Nanobody substitutions against a 3-keto-disaccharide hydrolase domain

The target is a 3-keto-disaccharide hydrolase domain-containing protein. The nanobody's site on it consists mostly of loops, with a few helical and strand residues. Nothing here is measured: the structures and the effects on binding are all computational predictions.

Target sequence: MITKRKLTGLLSCMIILTACGTGNPKQSQERTDMKMKKSSKVEELNTLTDEEKAEGWRLLFNGKDFTGWRGYNKDKVPSAWTIEDNAIKINGSGEGEAGSHDGGDIIYDEKFKNFELKFEWKVSKGGNSGVFYLAREFSDLPIWRSAPEYQILDNENHLDAQLGKDGNRQSASLYDLIPAKPQNSKPWGEWNTGSIIVYKGTVIHKQNGEVVLEYHLWTPEWEEMIENSKFKGWAEMINAGGEERMGYIGLQDHGDDVWFRNIKLKVLD

Starting nanobody, 115 residues: QLQLVESGGGLVQAGGSMRLSCAASRNISDFYVGWHRQAPGKQRELVAKIAEDVTMYADSVKGRFTISRDNTKNTVYLQMNSLKVEDTAVYYCAAKGEYPRYQYWGQGTQVTVSS

Numbering is sequential along each chain and follows no antibody scheme. Residues belong to the binder unless marked as the target's. At the start, Y32 in CDR1 hydrogen-bonds to target D160, while K49, E52, V54 and M56 in CDR2 cover the target stretch from N157 to L163. In CDR3, K96 and Q103 touch target A98, Y99 rests on target P142 and W144, and R101 forms a salt bridge with target D105. Each design is built from and compared with the current lead, initially this sequence.

Q: Does the Y32W design outperform the current lead at binding?

A: No, it is predicted to underperform by a wide margin. Y32 lies against target D160 and hydrogen-bonds to it, whereas with tryptophan the nanobody cannot be placed reliably. The larger ring, which lacks a hydroxyl, probably suits this acidic neighbour poorly.

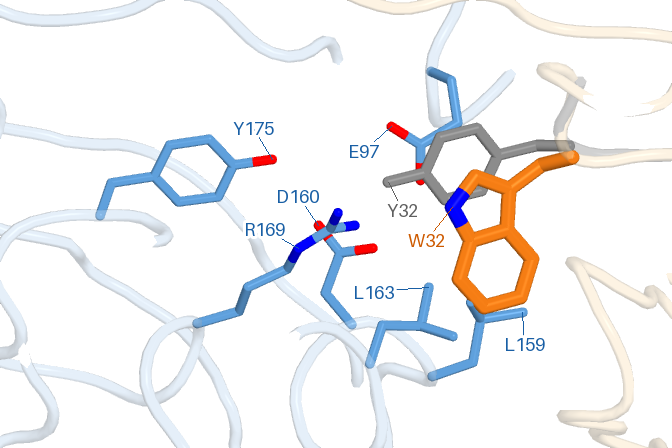
Y32W is laid onto the earlier pose, with the old side chain gray, the new one orange and target residues, including L159, D160 and R169, blue. Throughout, dashed lines are the polar contacts of just the one model drawn; some don't hold up in repeat predictions, and the text doesn't count them.

Q: How does Y32G change binding to the target?

A: It severely erodes predicted binding. Glycine removes the side chain that meets target D160, and no dependable complex emerges. Since both a larger and a smaller residue fail, tyrosine's particular shape and hydroxyl seem to matter.

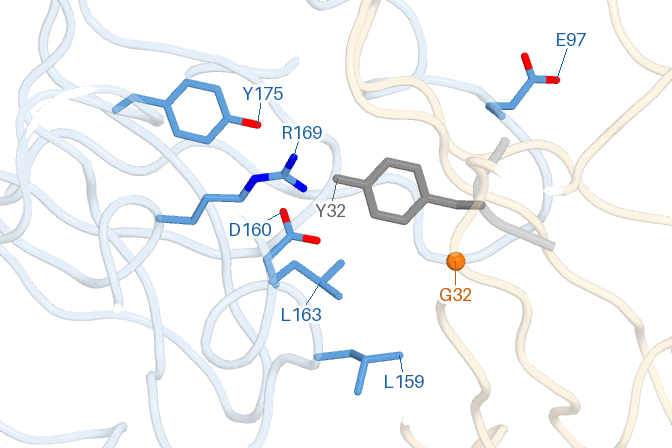
Y32G is shown with target L159, D160 and Y175.

Q: Does V54L improve complementarity at the interface?

A: No, modelled binding worsens greatly. V54 sits against target L159, Q162 and L163, and the leucine design has no well-defined binding position. Leucine is also hydrophobic, so its extra bulk is the likelier problem.

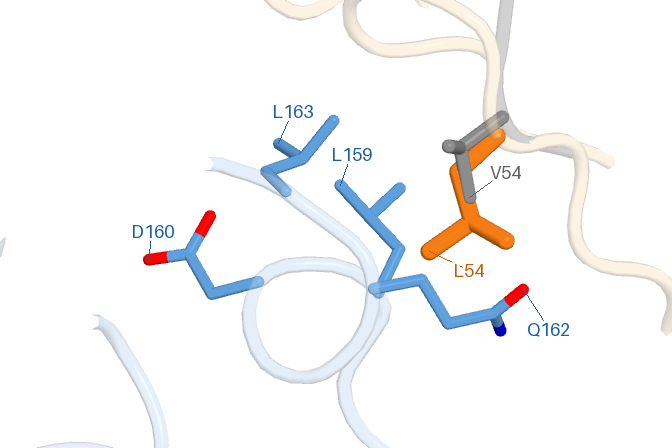
V54L is laid onto the earlier pose beside target L159, Q162 and L163.

Q: How is the thermodynamic favourability of binding affected by Y99H together with P100G?

A: It is predicted to go up sharply, and this design becomes the current lead. Y99 touches target P142 and W144, whereas H99 keeps only W144. P100 has no consistent contact, and G100 just grazes target H254.

The nanobody also shifts. Y32 gains contact with target H158, and the E98 backbone hydrogen-bonds to target H254. R101 gives up its salt bridge with target D105 and hydrogen-bonds to the backbone of target N91. Replacing rigid proline with flexible glycine may let CDR3 settle differently, but neither substitution can be credited alone.

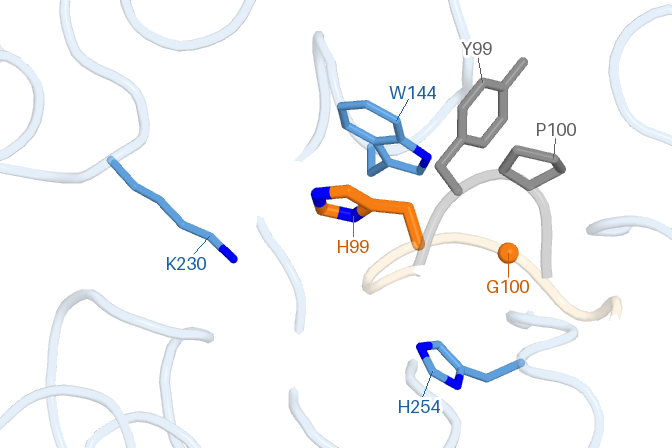
Y99H and P100G are shown near target W144, K230 and H254, with the old binder laid onto the new pose.

Q: With V54L now made in the lead carrying H99 and G100, does binding drop?

A: Yes, predicted binding drops. Leucine reaches the same target residues as valine, L159, Q162 and L163, so its added size brings no new partner. A loss in both backgrounds suggests that room here is limited.

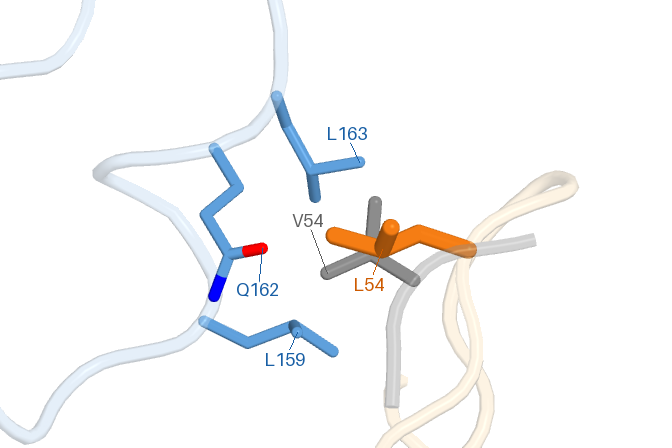
V54L is shown against target L159, Q162 and L163.

Q: How would binding shift if the nanobody took on V54M and H99L?

A: It would likely weaken a great deal. In the current lead, V54 meets target L159, Q162 and L163, and H99 meets target W144. The new complex is too uncertain for its contacts to be read. A long methionine could crowd position 54, though the leucine at 99 may share the blame.

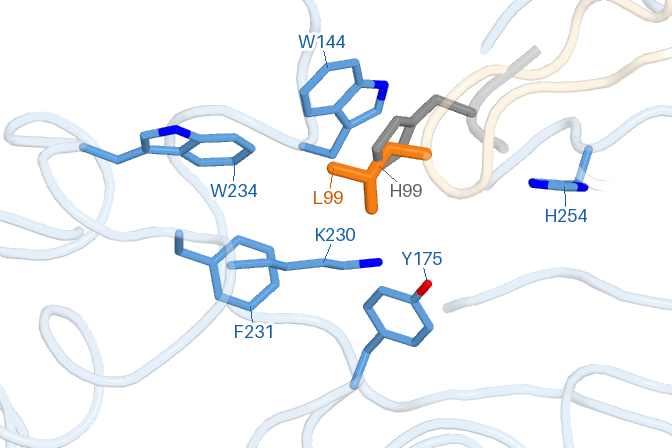
H99L is shown with target W144, K230 and H254.

Q: Does the H99V design outperform the current lead at binding?

A: No, they are predicted to perform alike, so H99 stays. Valine leans on target W144 just as histidine does. This contact apparently requires neither an aromatic ring nor a hydrogen-bonding group on the binder's side.

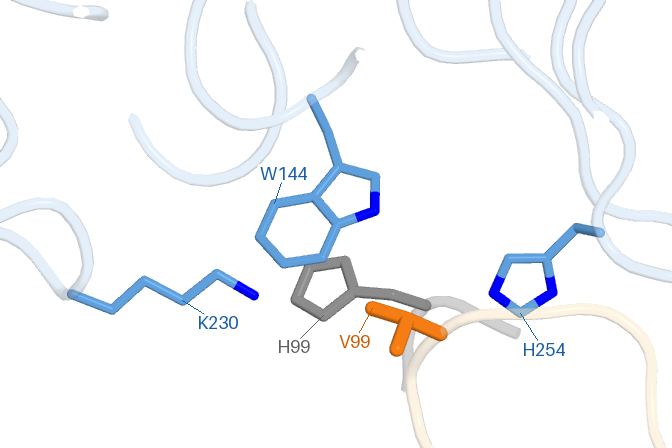
H99V appears beside target W144, K230 and H254.

Q: Briefly, what does V54D do to binding?

A: It heavily erodes computed binding. Valine offers a nonpolar surface to target L159, Q162 and L163, and with aspartate no trustworthy arrangement is found. The two side chains are similar in size, which points to the cost of taking a charge out of water and placing it beside leucines.

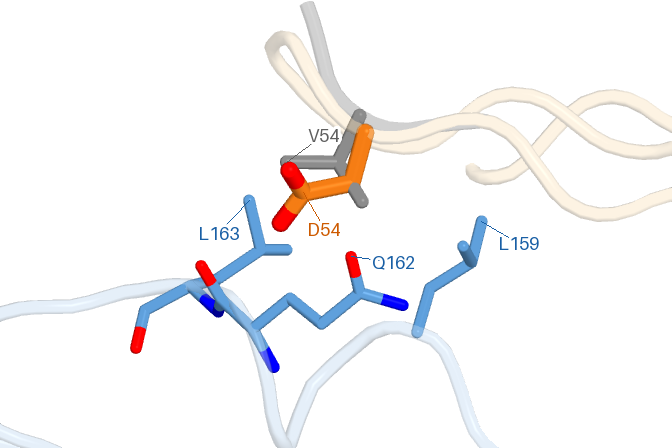
V54D is laid onto the earlier pose next to target L159, Q162 and L163.

Q: Do A51L and H99A together improve complementarity with the target?

A: No, predicted binding is far worse. A51 only brushes target L159 and L163, while H99 rests on target W144. With both replaced, the nanobody's placement becomes unreliable. Leucine may overfill the space at 51, or alanine may be too short to reach the tryptophan, and this design cannot separate the two.

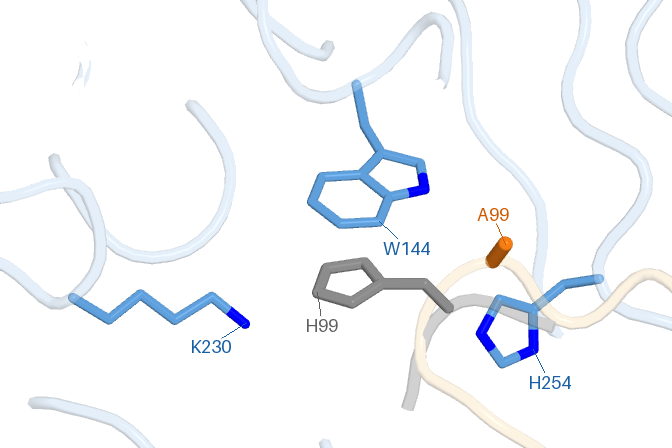
H99A is shown near target W144, K230 and H254.

Q: How does R101N affect the thermodynamic favourability of binding?

A: It goes down in the prediction. In the current lead, R101 forms a salt bridge with target D253 and lies against target G103, D253 and G255. It also hydrogen-bonds to the backbone of target N91 and, through its own backbone, to target S93. Asparagine hydrogen-bonds to target D253 and touches target H254 but loses the rest, probably because it is short and uncharged.

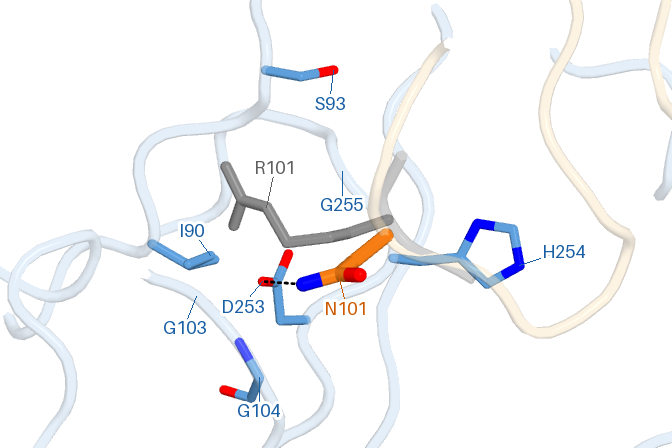
R101N is shown among target S93, G103, D253 and H254.

Q: Judge the K96L design: does binding to the target drop?

A: Yes, it is predicted to drop steeply. K96 lies along target H254 and hydrogen-bonds to its backbone, while the leucine design finds no convincing position. Leucine offers hydrocarbon surface but has no amino group to donate that bond, a plausible cause of the loss.

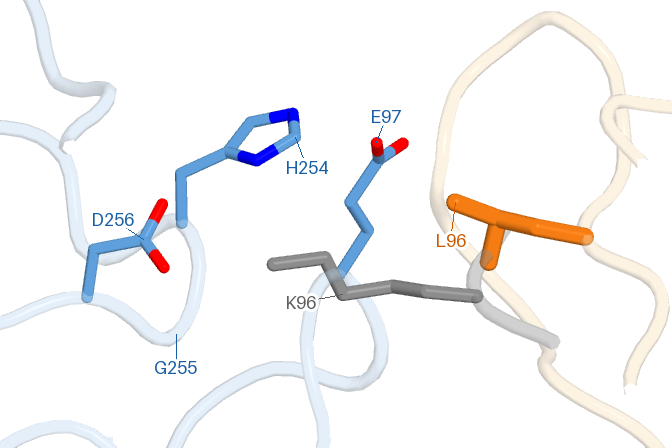
K96L appears with target H254, G255 and D256.

Q: How would binding shift if the nanobody took on H99K and R101Q?

A: It would likely weaken. K99 keeps histidine's contact with target W144 and adds a salt bridge with target E149, but comes close to the like charge of target K230. E98 also gains a salt bridge, with target R169. Q101, however, only skims target G104 and D253, without arginine's salt bridge and hydrogen bonds. Given R101N, that loss may outweigh the new ion pairs, although neither substitution is tested alone.

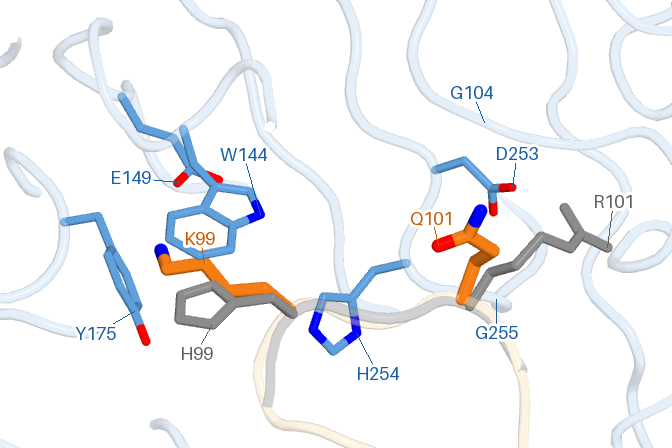
H99K and R101Q are shown with target W144, E149, G104 and D253.

Q: Does the M56L design outperform the current lead at binding?

A: No, their modelled binding is about the same, and M56 is kept. Both side chains rest on target N157 and L159, suggesting that either medium-sized hydrophobic residue can cover this surface.

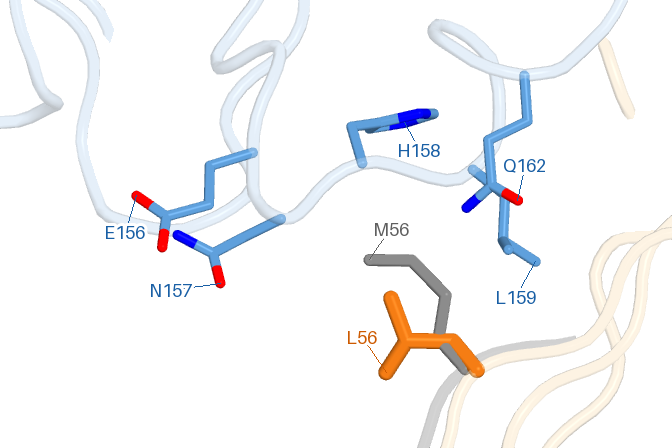
M56L is shown beside target N157, H158 and L159.

Q: In short, how does Q103R change binding to the target?

A: It boosts predicted binding, and R103 is carried into the current lead. In the preceding lead, Q103 has no lasting target contact. Arginine hydrogen-bonds to target S93 and the backbone of target G94, and lies against target E95. Its length and its hydrogen-bond donors probably let it engage a loop that glutamine misses. Elsewhere, K49 gains a hydrogen bond to the backbone of target N157.

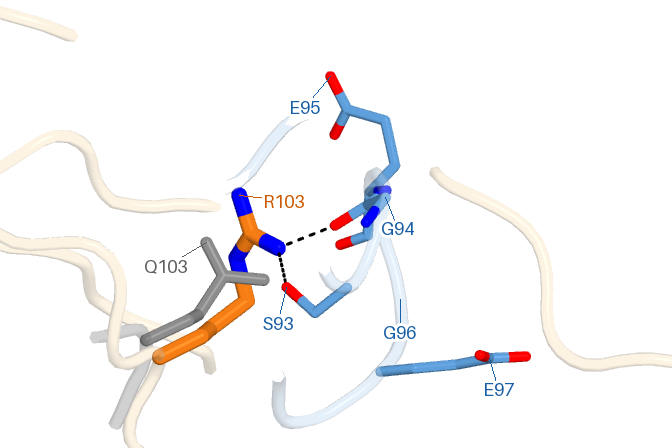
Q103R appears next to target S93, G94 and E95.

Q: Does V54A improve complementarity at the interface?

A: Yes, computed binding improves, and this design becomes the current lead. Alanine touches target L159, Q162 and L163 just as valine does, so the contacts alone do not explain the gain. A smaller side chain may ease a tight fit, which would agree with the losses seen for leucine.

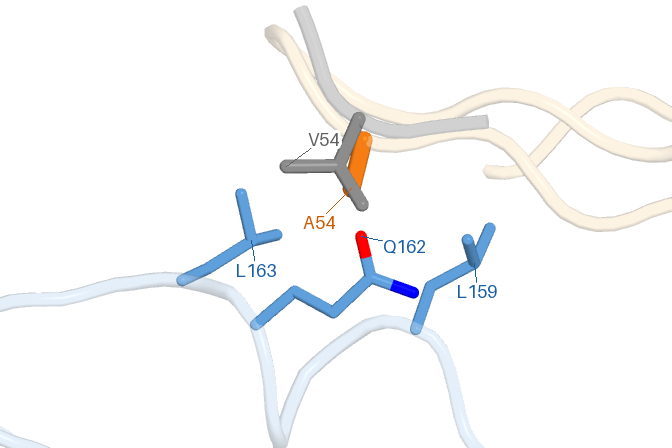
V54A is shown with target L159, Q162 and L163.

Q: How is the thermodynamic favourability of binding affected by K96N?

A: It is predicted to fall a long way, so K96 stays. Lysine rests on target H254 and here hydrogen-bonds to both its backbone and its side chain, whereas asparagine holds no stable contact. Y32 also loses touch with target H254, and K49 and R101 lose their bonds to the backbones of target N157 and N91, respectively. Together with K96L, this suggests that the position needs lysine's reach and charged tip.

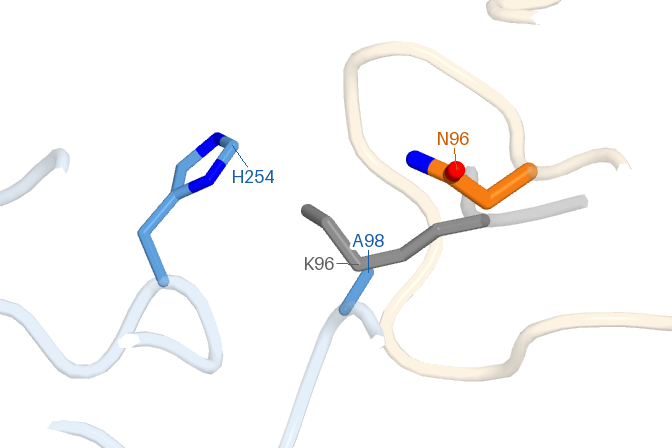
K96N is shown near target A98 and H254.

The best design overall carries V54A, Y99H, P100G and Q103R. It is predicted to bind far better than the start, and its interface is modelled with confidence.

Final sequence: QLQLVESGGGLVQAGGSMRLSCAASRNISDFYVGWHRQAPGKQRELVAKIAEDATMYADSVKGRFTISRDNTKNTVYLQMNSLKVEDTAVYYCAAKGEHGRYRYWGQGTQVTVSS

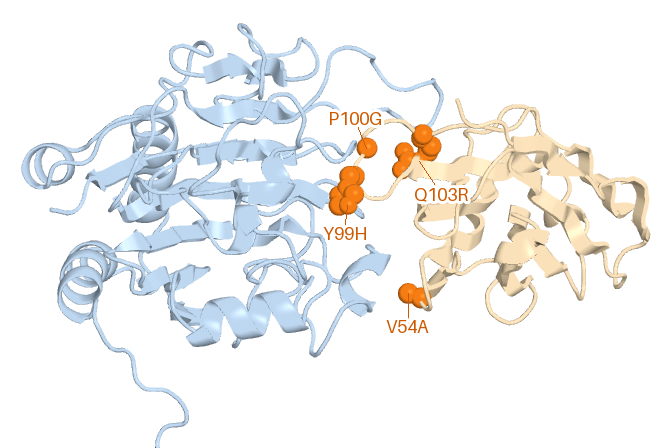
The whole final complex shows the target in pale blue and the binder in pale orange, with side chains that differ from the start as orange spheres.

For this target, the predictions favour long, basic CDR3 side chains that reach into its loops. K96 holds target H254, and R101 pairs with target D253 while bonding to the backbone of target N91. R103 helps too, although in the final complex it keeps only its bond to the backbone of target G94. E98 adds a salt bridge with target K230, but is never varied. Histidine and valine serve about equally at 99 against target W144, and glycine at 100 is favoured as part of its pairing with Y99H.

Along the target stretch from N157 to L163, the predictions favour tyrosine at 32 for target D160, a small nonpolar residue at 54 for target L159 and L163, and methionine or leucine at 56. K49, A51 and E52 complete this patch, with E52 also pairing with target R169. The changes to avoid, according to the predictions, are extra bulk or negative charge at 54, tryptophan or glycine at 32, and shorter, uncharged side chains at 96 and 101.